The target is prophage pi1 protein 38 from Lactobacillaceae.

Target sequence: MALITPQELRDELNIDDDNNELATLTSLISGATAMIKASIQMKITDDEILAVDAELYNRLIKTLATSMYYDRELSNGYSTGVRIMLTNLRSEIVGATDE

Starting nanobody, numbered sequentially along the chain: EVQLLESGGGEVQPGGSLRLSCAASGFTISDYALSWYRQAPGKQREWVSTINTNGKINYAESVKGRFTISRDNAKNTLYLQMSSLRAEDTAVYYCAAKRLRLSRGPELTVRSTQYWGQGTLVTVKP

Folding the sequences together gives this model.
């Protein structure tokens, strides 16, 4: 399963296409992936996370990018659901790797 | 000497079934995310299905409901059960295995290794 695309996110949010919106969604996806990696405190690539749990990773990206689309500063921080998904993702990655 | 060896390809009529096998040697498949890919003549290799290390399974939309991925850790073998085969399923099928390793230095670092098989040909006759 591949990483969510700006087009897939645009369709999820029912946003009309123009150059500024796709560029914005691209930036939000990039920001979301960076925030997720920082939050789980790992040096890891997108392809490596996808190999562990692509569905959970894309759900996290979609949720965060959607939140930042409507609230760039995330005024209320991470939702409870995001925090649970981050904890689960980190646990899955650790459980899927050998020392 | 790591090896992935596909077998079970062949010719089949439309609507028929085949079971592909991918026997692994030199490593233990339970530690790997396991995938099937296929490449039709003149086309780019496309992803078909993955079973992740945690057992989660995903399929490409074009094969959902017709193909089933599975593994047998005791036999160190990955399978693809194909049914309701169509002409567009004609391709060389490859298995792949990806392993993640964790390094616990000043920060956690993940490294990955990926292996590929040589492929097995599936031909669905018109």
């Amino acid at each position: 399963m591949a990483l969510i695309t700006p087009q897939e996110l645009r369709d999820e949010l029912n946003i009309d296409d123009d150059n500024n919106e796709l560029a914005t969604l691209t930036s939000l996806i990039s920001g979301a992936t960076a925030m997720i990696k920082a939050s789980i405190q790992m040096k890891i690539t997108d392809d490596e996370i996808l190999a562990v749990d692509a569905e959970l990773y894309n759900r996290l990206i979609k949720t965060l990018a959607t939140s930042m689309y409507y609230d760039r500063e995330l005024s209320n921080g991470y939702s409870t659901g995001v925090r649970i998904m981050l904890t689960n993702l980190r646990s899955e990655i650790v459980g899927a790797t050998d020392e | 000497e790591v090896q992935l060896l596909e077998s079970g390809g062949g010719e089949v009529q439309p609507g028929g079934s085949l079971r592909l096998s991918c026997a692994a040697s030199g490593f233990t498949i339970s530690d790997y995310a396991l995938s099937w890919y296929r490449q039709a003549p003149g086309k780019q290799r496309e992803w078909v299905s993955t079973i992740n290390t945690n057992g989660k399974i995903n399929y490409a939309e074009s094969v959902k409901g017709r193909f089933t991925i599975s593994r047998d850790n005791a036999k160190n073998t990955l399978y693809l059960q194909m049914s309701s085969l169509r002409a567009e399923d004609t391709a060389v099928y490859y298995c792949a295995a990806k392993r993640l390793r964790l390094s616990r230095g000043p920060e956690l670092t993940v490294r990955s290794t990926q292996y590929w098989g040589q492929g097995t040909l599936v031909t669905v006759k018109p």

All structures and changes in binding described here are computed, not measured.

The first trial makes Val110Lys in CDR3 of the starting nanobody, our initial template. Val110 pairs its backbone with target Lys43 and rests against Ile44 and Glu48. Introduced into this binder, Val110Lys is predicted to be a major setback for binding. No reliable binding pose emerges, possibly because a long, charged side chain fits poorly beside the target's nonpolar Ile44.

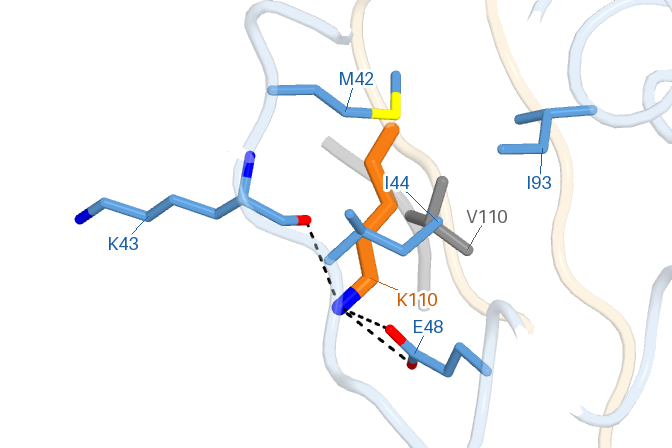
Val110Lys, with the old side chain gray, the new one orange, and target residues including Lys43, Ile44 and Glu48 blue. These views use one predicted model apiece and draw its polar contacts as dashes; a bond that most other predictions lack is treated as absent in the text.

Leu102Val shortens a CDR3 residue that touches target Val94 and shares a backbone hydrogen bond with Asp98. The variant is expected to lose much of its affinity. It cannot be placed confidently on the target; valine may be too short to reach Val94.

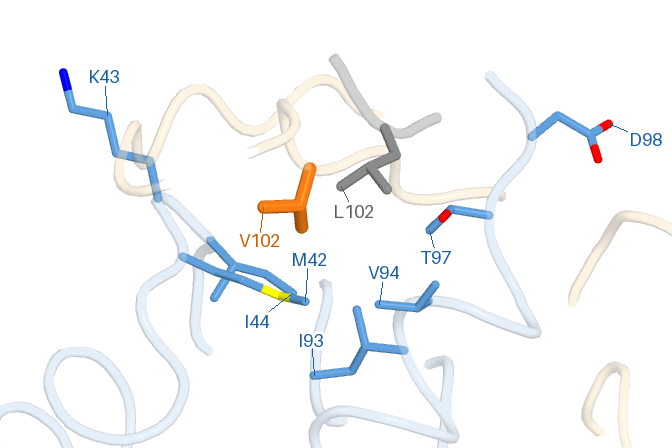
Leu102Val overlaid on the template's pose, near target Val94 and Asp98.

In CDR2, Asn58Phe replaces a small polar residue lying against target Met1. Judged against the template, the variant's modelled hold is far looser. There is no dependable structure to inspect, but the ring may be too bulky here.

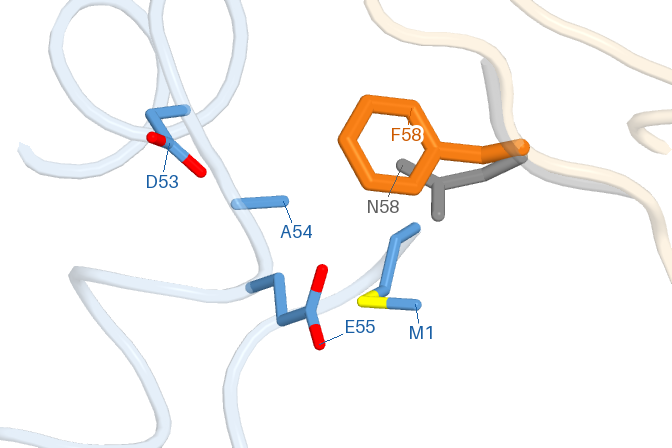
Asn58Phe overlaid on the template's pose, near target Met1, Ala54 and Glu55.

Leu100Val alters a CDR3 side chain nestled against target Glu48 and Thr97. The prediction is a large regression from the template. The binding geometry becomes uncertain, suggesting that hydrophobicity is not enough without leucine's length and shape.

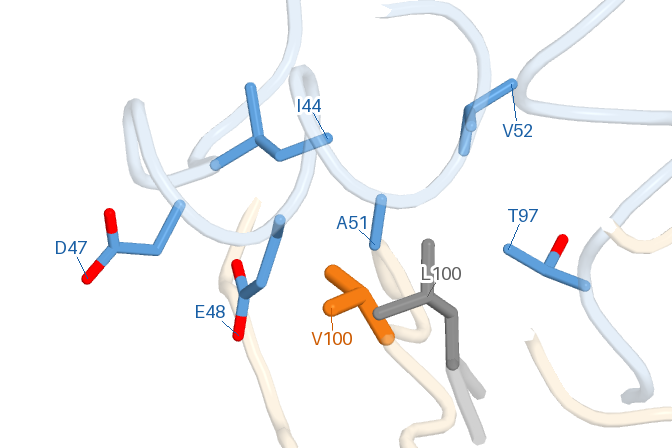
Leu100Val overlaid on the template's pose, near target Glu48 and Thr97.

Arg111Thr changes a CDR3 residue that only grazes target Glu48. In this binder, the substitution is a severe setback for predicted binding. No convincing complex results, and so slight a contact doesn't explain the loss. Arginine might support the loop or complement the acidic surface nearby.

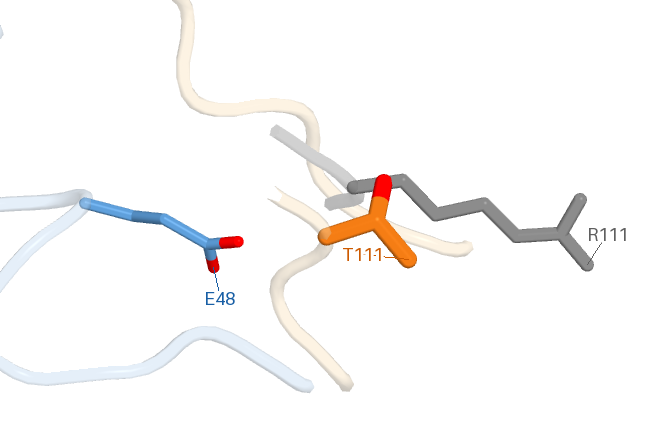
Arg111Thr overlaid on the template's pose, beside target Glu48.

Leu102Lys returns to the CDR3 leucine that meets target Val94 and the backbone of Asp98. Computed affinity falls sharply, and the pose is unresolved. Lysine has length but brings a charge, so together with the valine result, this suggests a need for both reach and nonpolar character.

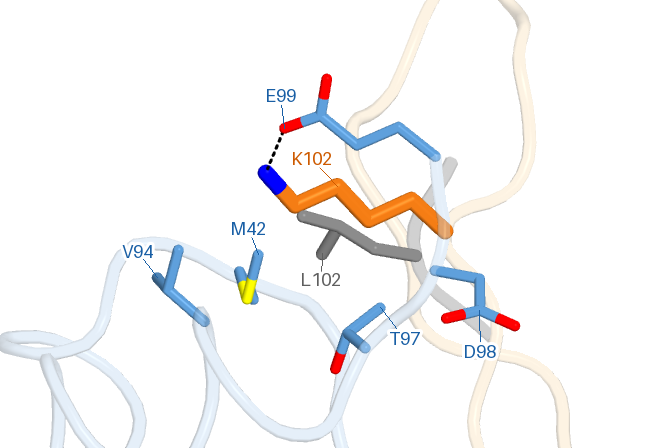
Leu102Lys, with target Val94, Thr97 and Asp98.

Lys56Asn removes the CDR2 charge that forms a salt bridge with target Asp53. Compared with the template, the variant's predicted grip is much weaker. No trustworthy pose is available, but a shorter, neutral amide cannot keep that ion pair, which is the likely cost.

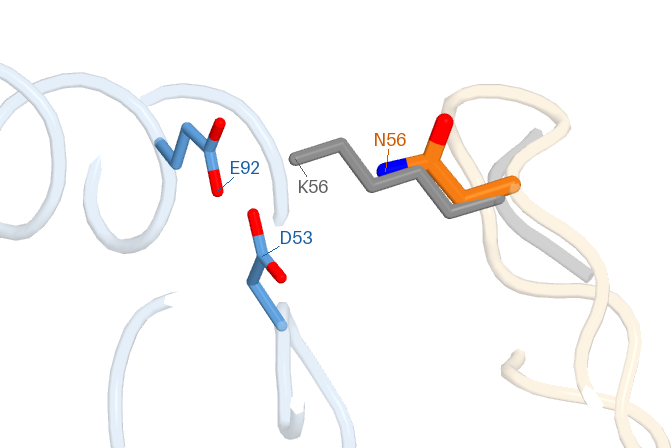
Lys56Asn overlaid on the template's pose, near target Asp53 and Glu92.

Lys98Ile swaps a CDR3 residue that only brushes target Asp47, Glu48 and Ala51. The result is a predicted improvement on the template. Isoleucine settles against Ala51, whose methyl group probably suits a nonpolar neighbor better than a loosely engaged charge. Elsewhere, binder Trp47 gains contact with target Ala54, binder Asn58 shifts from target Met1 to Glu55, and binder Arg104 loses its salt bridge to target Glu99. This variant becomes the template.

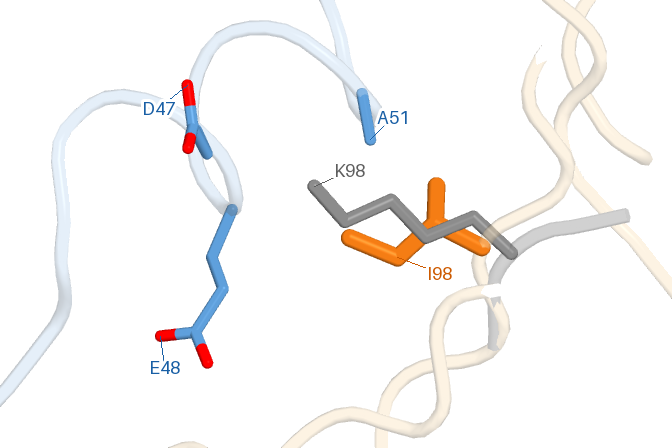
Lys98Ile, with target Asp47, Glu48 and Ala51.

Ser112Lys replaces a CDR3 serine that sits against target Glu48 and hydrogen-bonds to it. Introduced here, lysine is expected to set binding back badly. The complex cannot be modelled with confidence. Although the charges are complementary, this close contact probably leaves room only for something small.

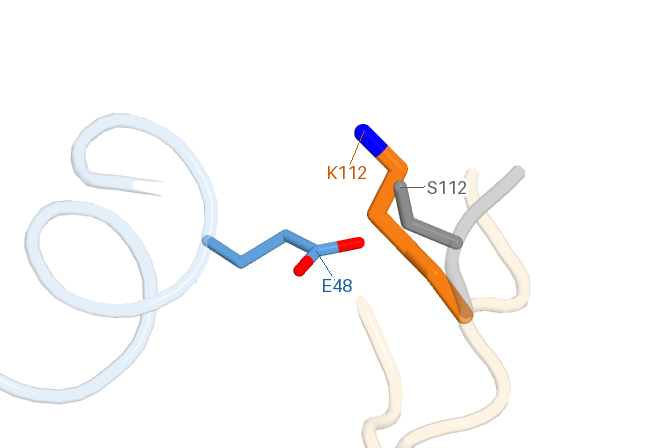
Ser112Lys, beside target Glu48.

Thr53Lys changes a CDR2 residue with no consistent target contact. The variant is predicted to gain affinity. The new lysine forms a salt bridge with target Asp98, while binder Thr50 meets target Ala51 and binder Asn54 hydrogen-bonds to the backbone of target Gly95. Lysine's length and charge seem to engage an acid that threonine could not. The template now carries both Lys98Ile and Thr53Lys.

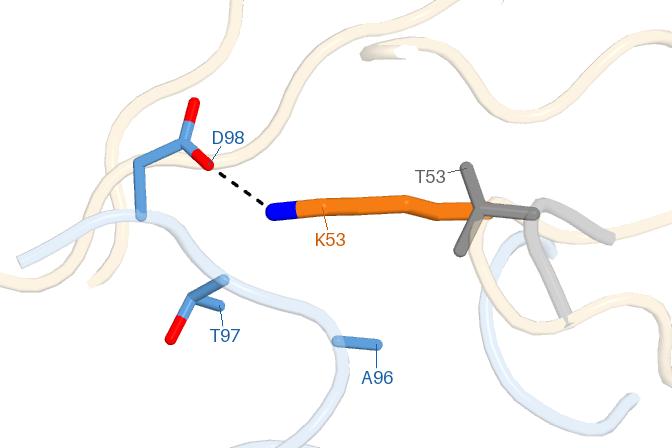
Thr53Lys, with target Ala96, Thr97 and Asp98.

Asn58Ser trims the CDR2 asparagine, which in this template lies against target Ala54. The modelled hold is neither appreciably firmer nor looser. Serine contacts target Glu55, which also gains a hydrogen bond from the backbone of binder Tyr59. Small polar residues appear to fit where phenylalanine, on the earlier template, did not. The template keeps asparagine.

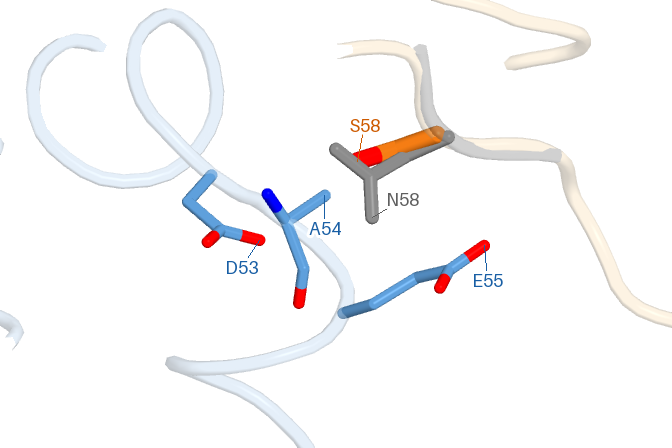
Asn58Ser, with target Asp53, Ala54 and Glu55.

In CDR1, Asp31Thr replaces an acid that has no lasting partner on the target. Predicted binding shows essentially no change from the template. Threonine does touch target Asp98, but the contact apparently adds little, and the substitution is not carried forward.

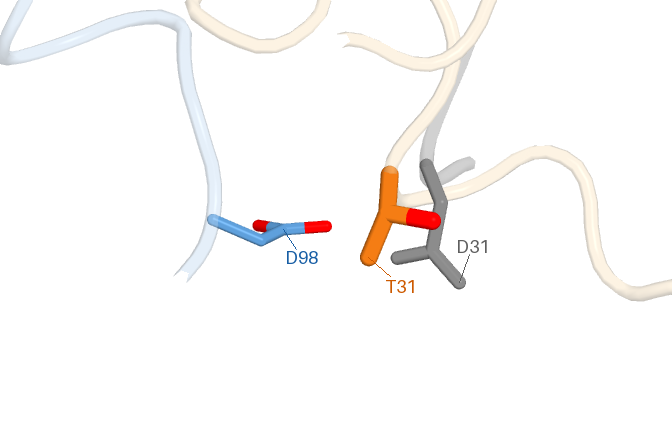
Asp31Thr, beside target Asp98.

Ala33Trp enlarges a CDR1 residue resting on target Ala51. In this binder, it is a large setback for computed binding. The indole touches target Ala51, Val52 and Ala96, but binder Thr50 loses target Ala51, and binder Trp47 trades target Ala2 and Ala54 for Met1. The ring probably acts as a wedge, making its own contacts at its neighbors' expense.

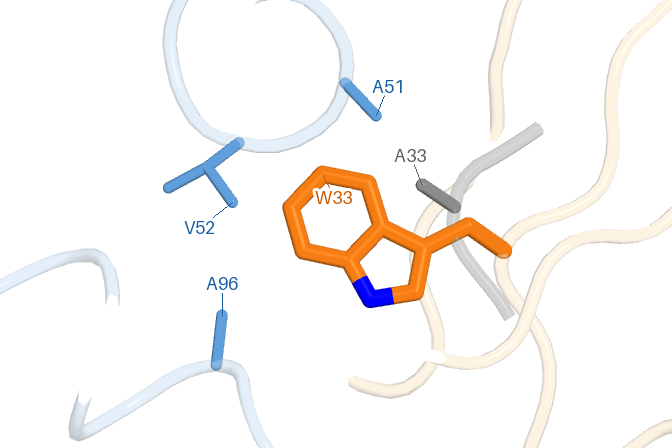
Ala33Trp, with target Ala51, Val52 and Ala96.

Leu100Ala cuts back the CDR3 leucine that contacts target Glu48 and Thr97 and now also pairs with the backbone of Asp98. The variant is expected to lose a great deal of affinity. The backbone bond survives, but the side-chain packing disappears, as does binder Trp47's contact with target Ala2. Like valine, alanine seems too small to fill the space.

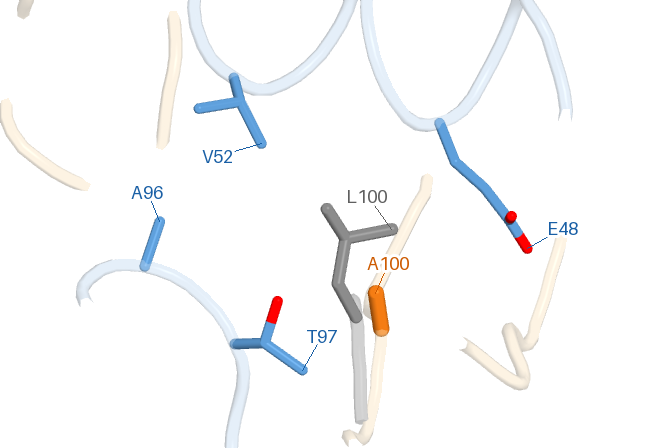
Leu100Ala, with target Glu48, Val52 and Thr97.

Asn52Met replaces a CDR2 amide that lies against target Val52 and hydrogen-bonds to its backbone. Judged against the template, the predicted hold is looser. Methionine only skims target Ala51, and binder Trp47 and Thr50 lose their previous partners. The missing hydrogen bond is a likely cause, and new contacts with target Met1 and Glu48 do not appear to compensate.

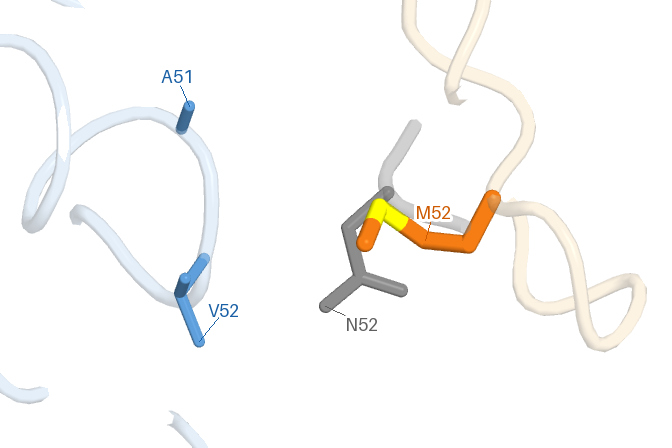
Asn52Met, with target Ala51 and Val52.

Arg99Gly removes a CDR3 side chain that forms a salt bridge with target Asp98. Computed binding is about level with the template. Glycine makes no stable contact, while the backbone of binder Ser112 gains a hydrogen bond to target Glu48. The bridge may be dispensable because binder Lys53 engages the same aspartate. The template retains arginine.

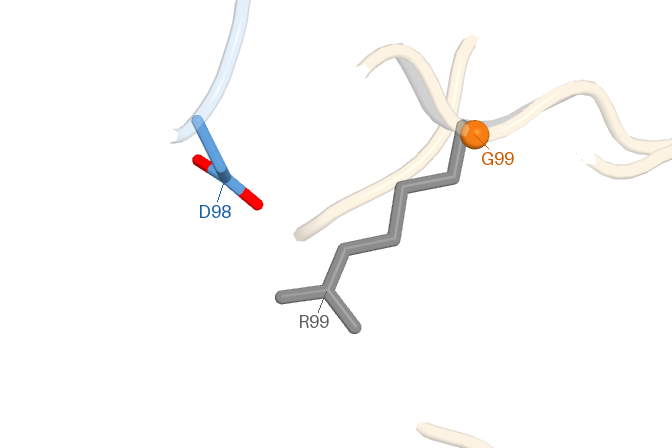
Arg99Gly, beside target Asp98.

Asn52Tyr puts a ring in place of the CDR2 amide bonded to the backbone of target Val52. Introduced into this binder, it is a predicted setback. Tyrosine lies against target Ala51 and Val52 without that bond, and binder Asn54 loses its own bond to target Gly95. The packing of binder Trp47 and Thr50 is disturbed too. As with methionine, extra bulk seems a poor exchange for a well-placed amide.

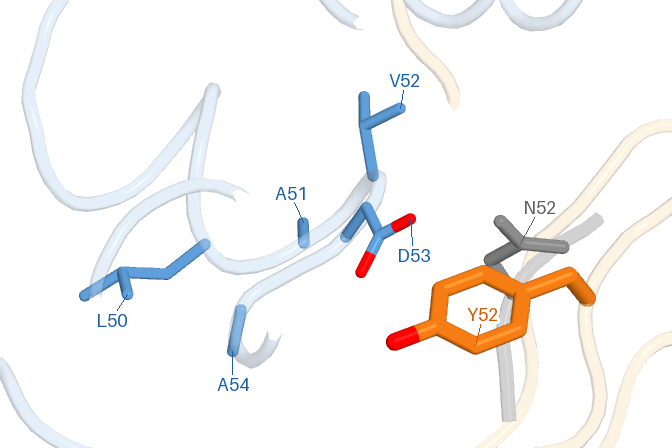
Asn52Tyr, with target Ala51, Val52 and Asp53.

The best design overall carries Thr53Lys and Lys98Ile. It is predicted to bind far better than the start, with moderate confidence in the modelled interface.

Final sequence: EVQLLESGGGEVQPGGSLRLSCAASGFTISDYALSWYRQAPGKQREWVSTINKNGKINYAESVKGRFTISRDNAKNTLYLQMSSLRAEDTAVYYCAAIRLRLSRGPELTVRSTQYWGQGTLVTVKP

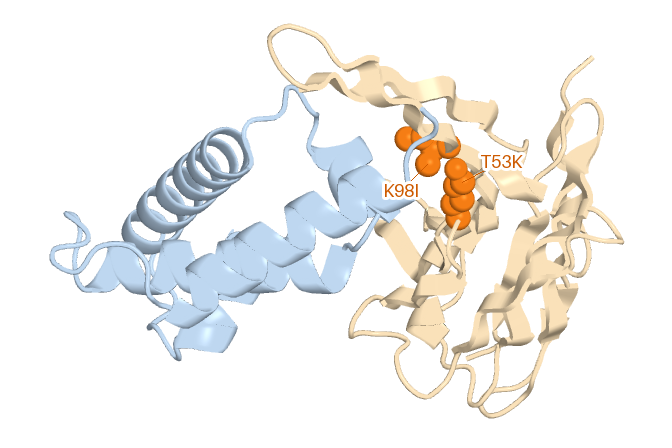
The final complex, with the target pale blue, the binder pale orange, and the Thr53Lys and Lys98Ile side chains as orange spheres.

For this target, the predictions favor a CDR3 that combines nonpolar packing with backbone hydrogen bonds to target Lys43 and Asp98. On the binder, that means Ile98 against target Ala51, full-length leucines at 100 and 102, and Val110 beside target Ile44, followed by Arg111 and a small, hydrogen-bonding Ser112. In CDR2, they favor lysines at 53 and 56 to pair with target Asp98 and Asp53, and asparagine at 52 to bond with the target's backbone.

Binder positions 31 and 99 show some latitude, and 58 accepts either small polar residue tested. The predictions argue against bulk at 33, 52 and 58, shorter side chains at 100 and 102, and lysine at 102, 110 or 112. Although the target is acidic, added positive charge appears useful only where it has both room and a carboxylate within reach.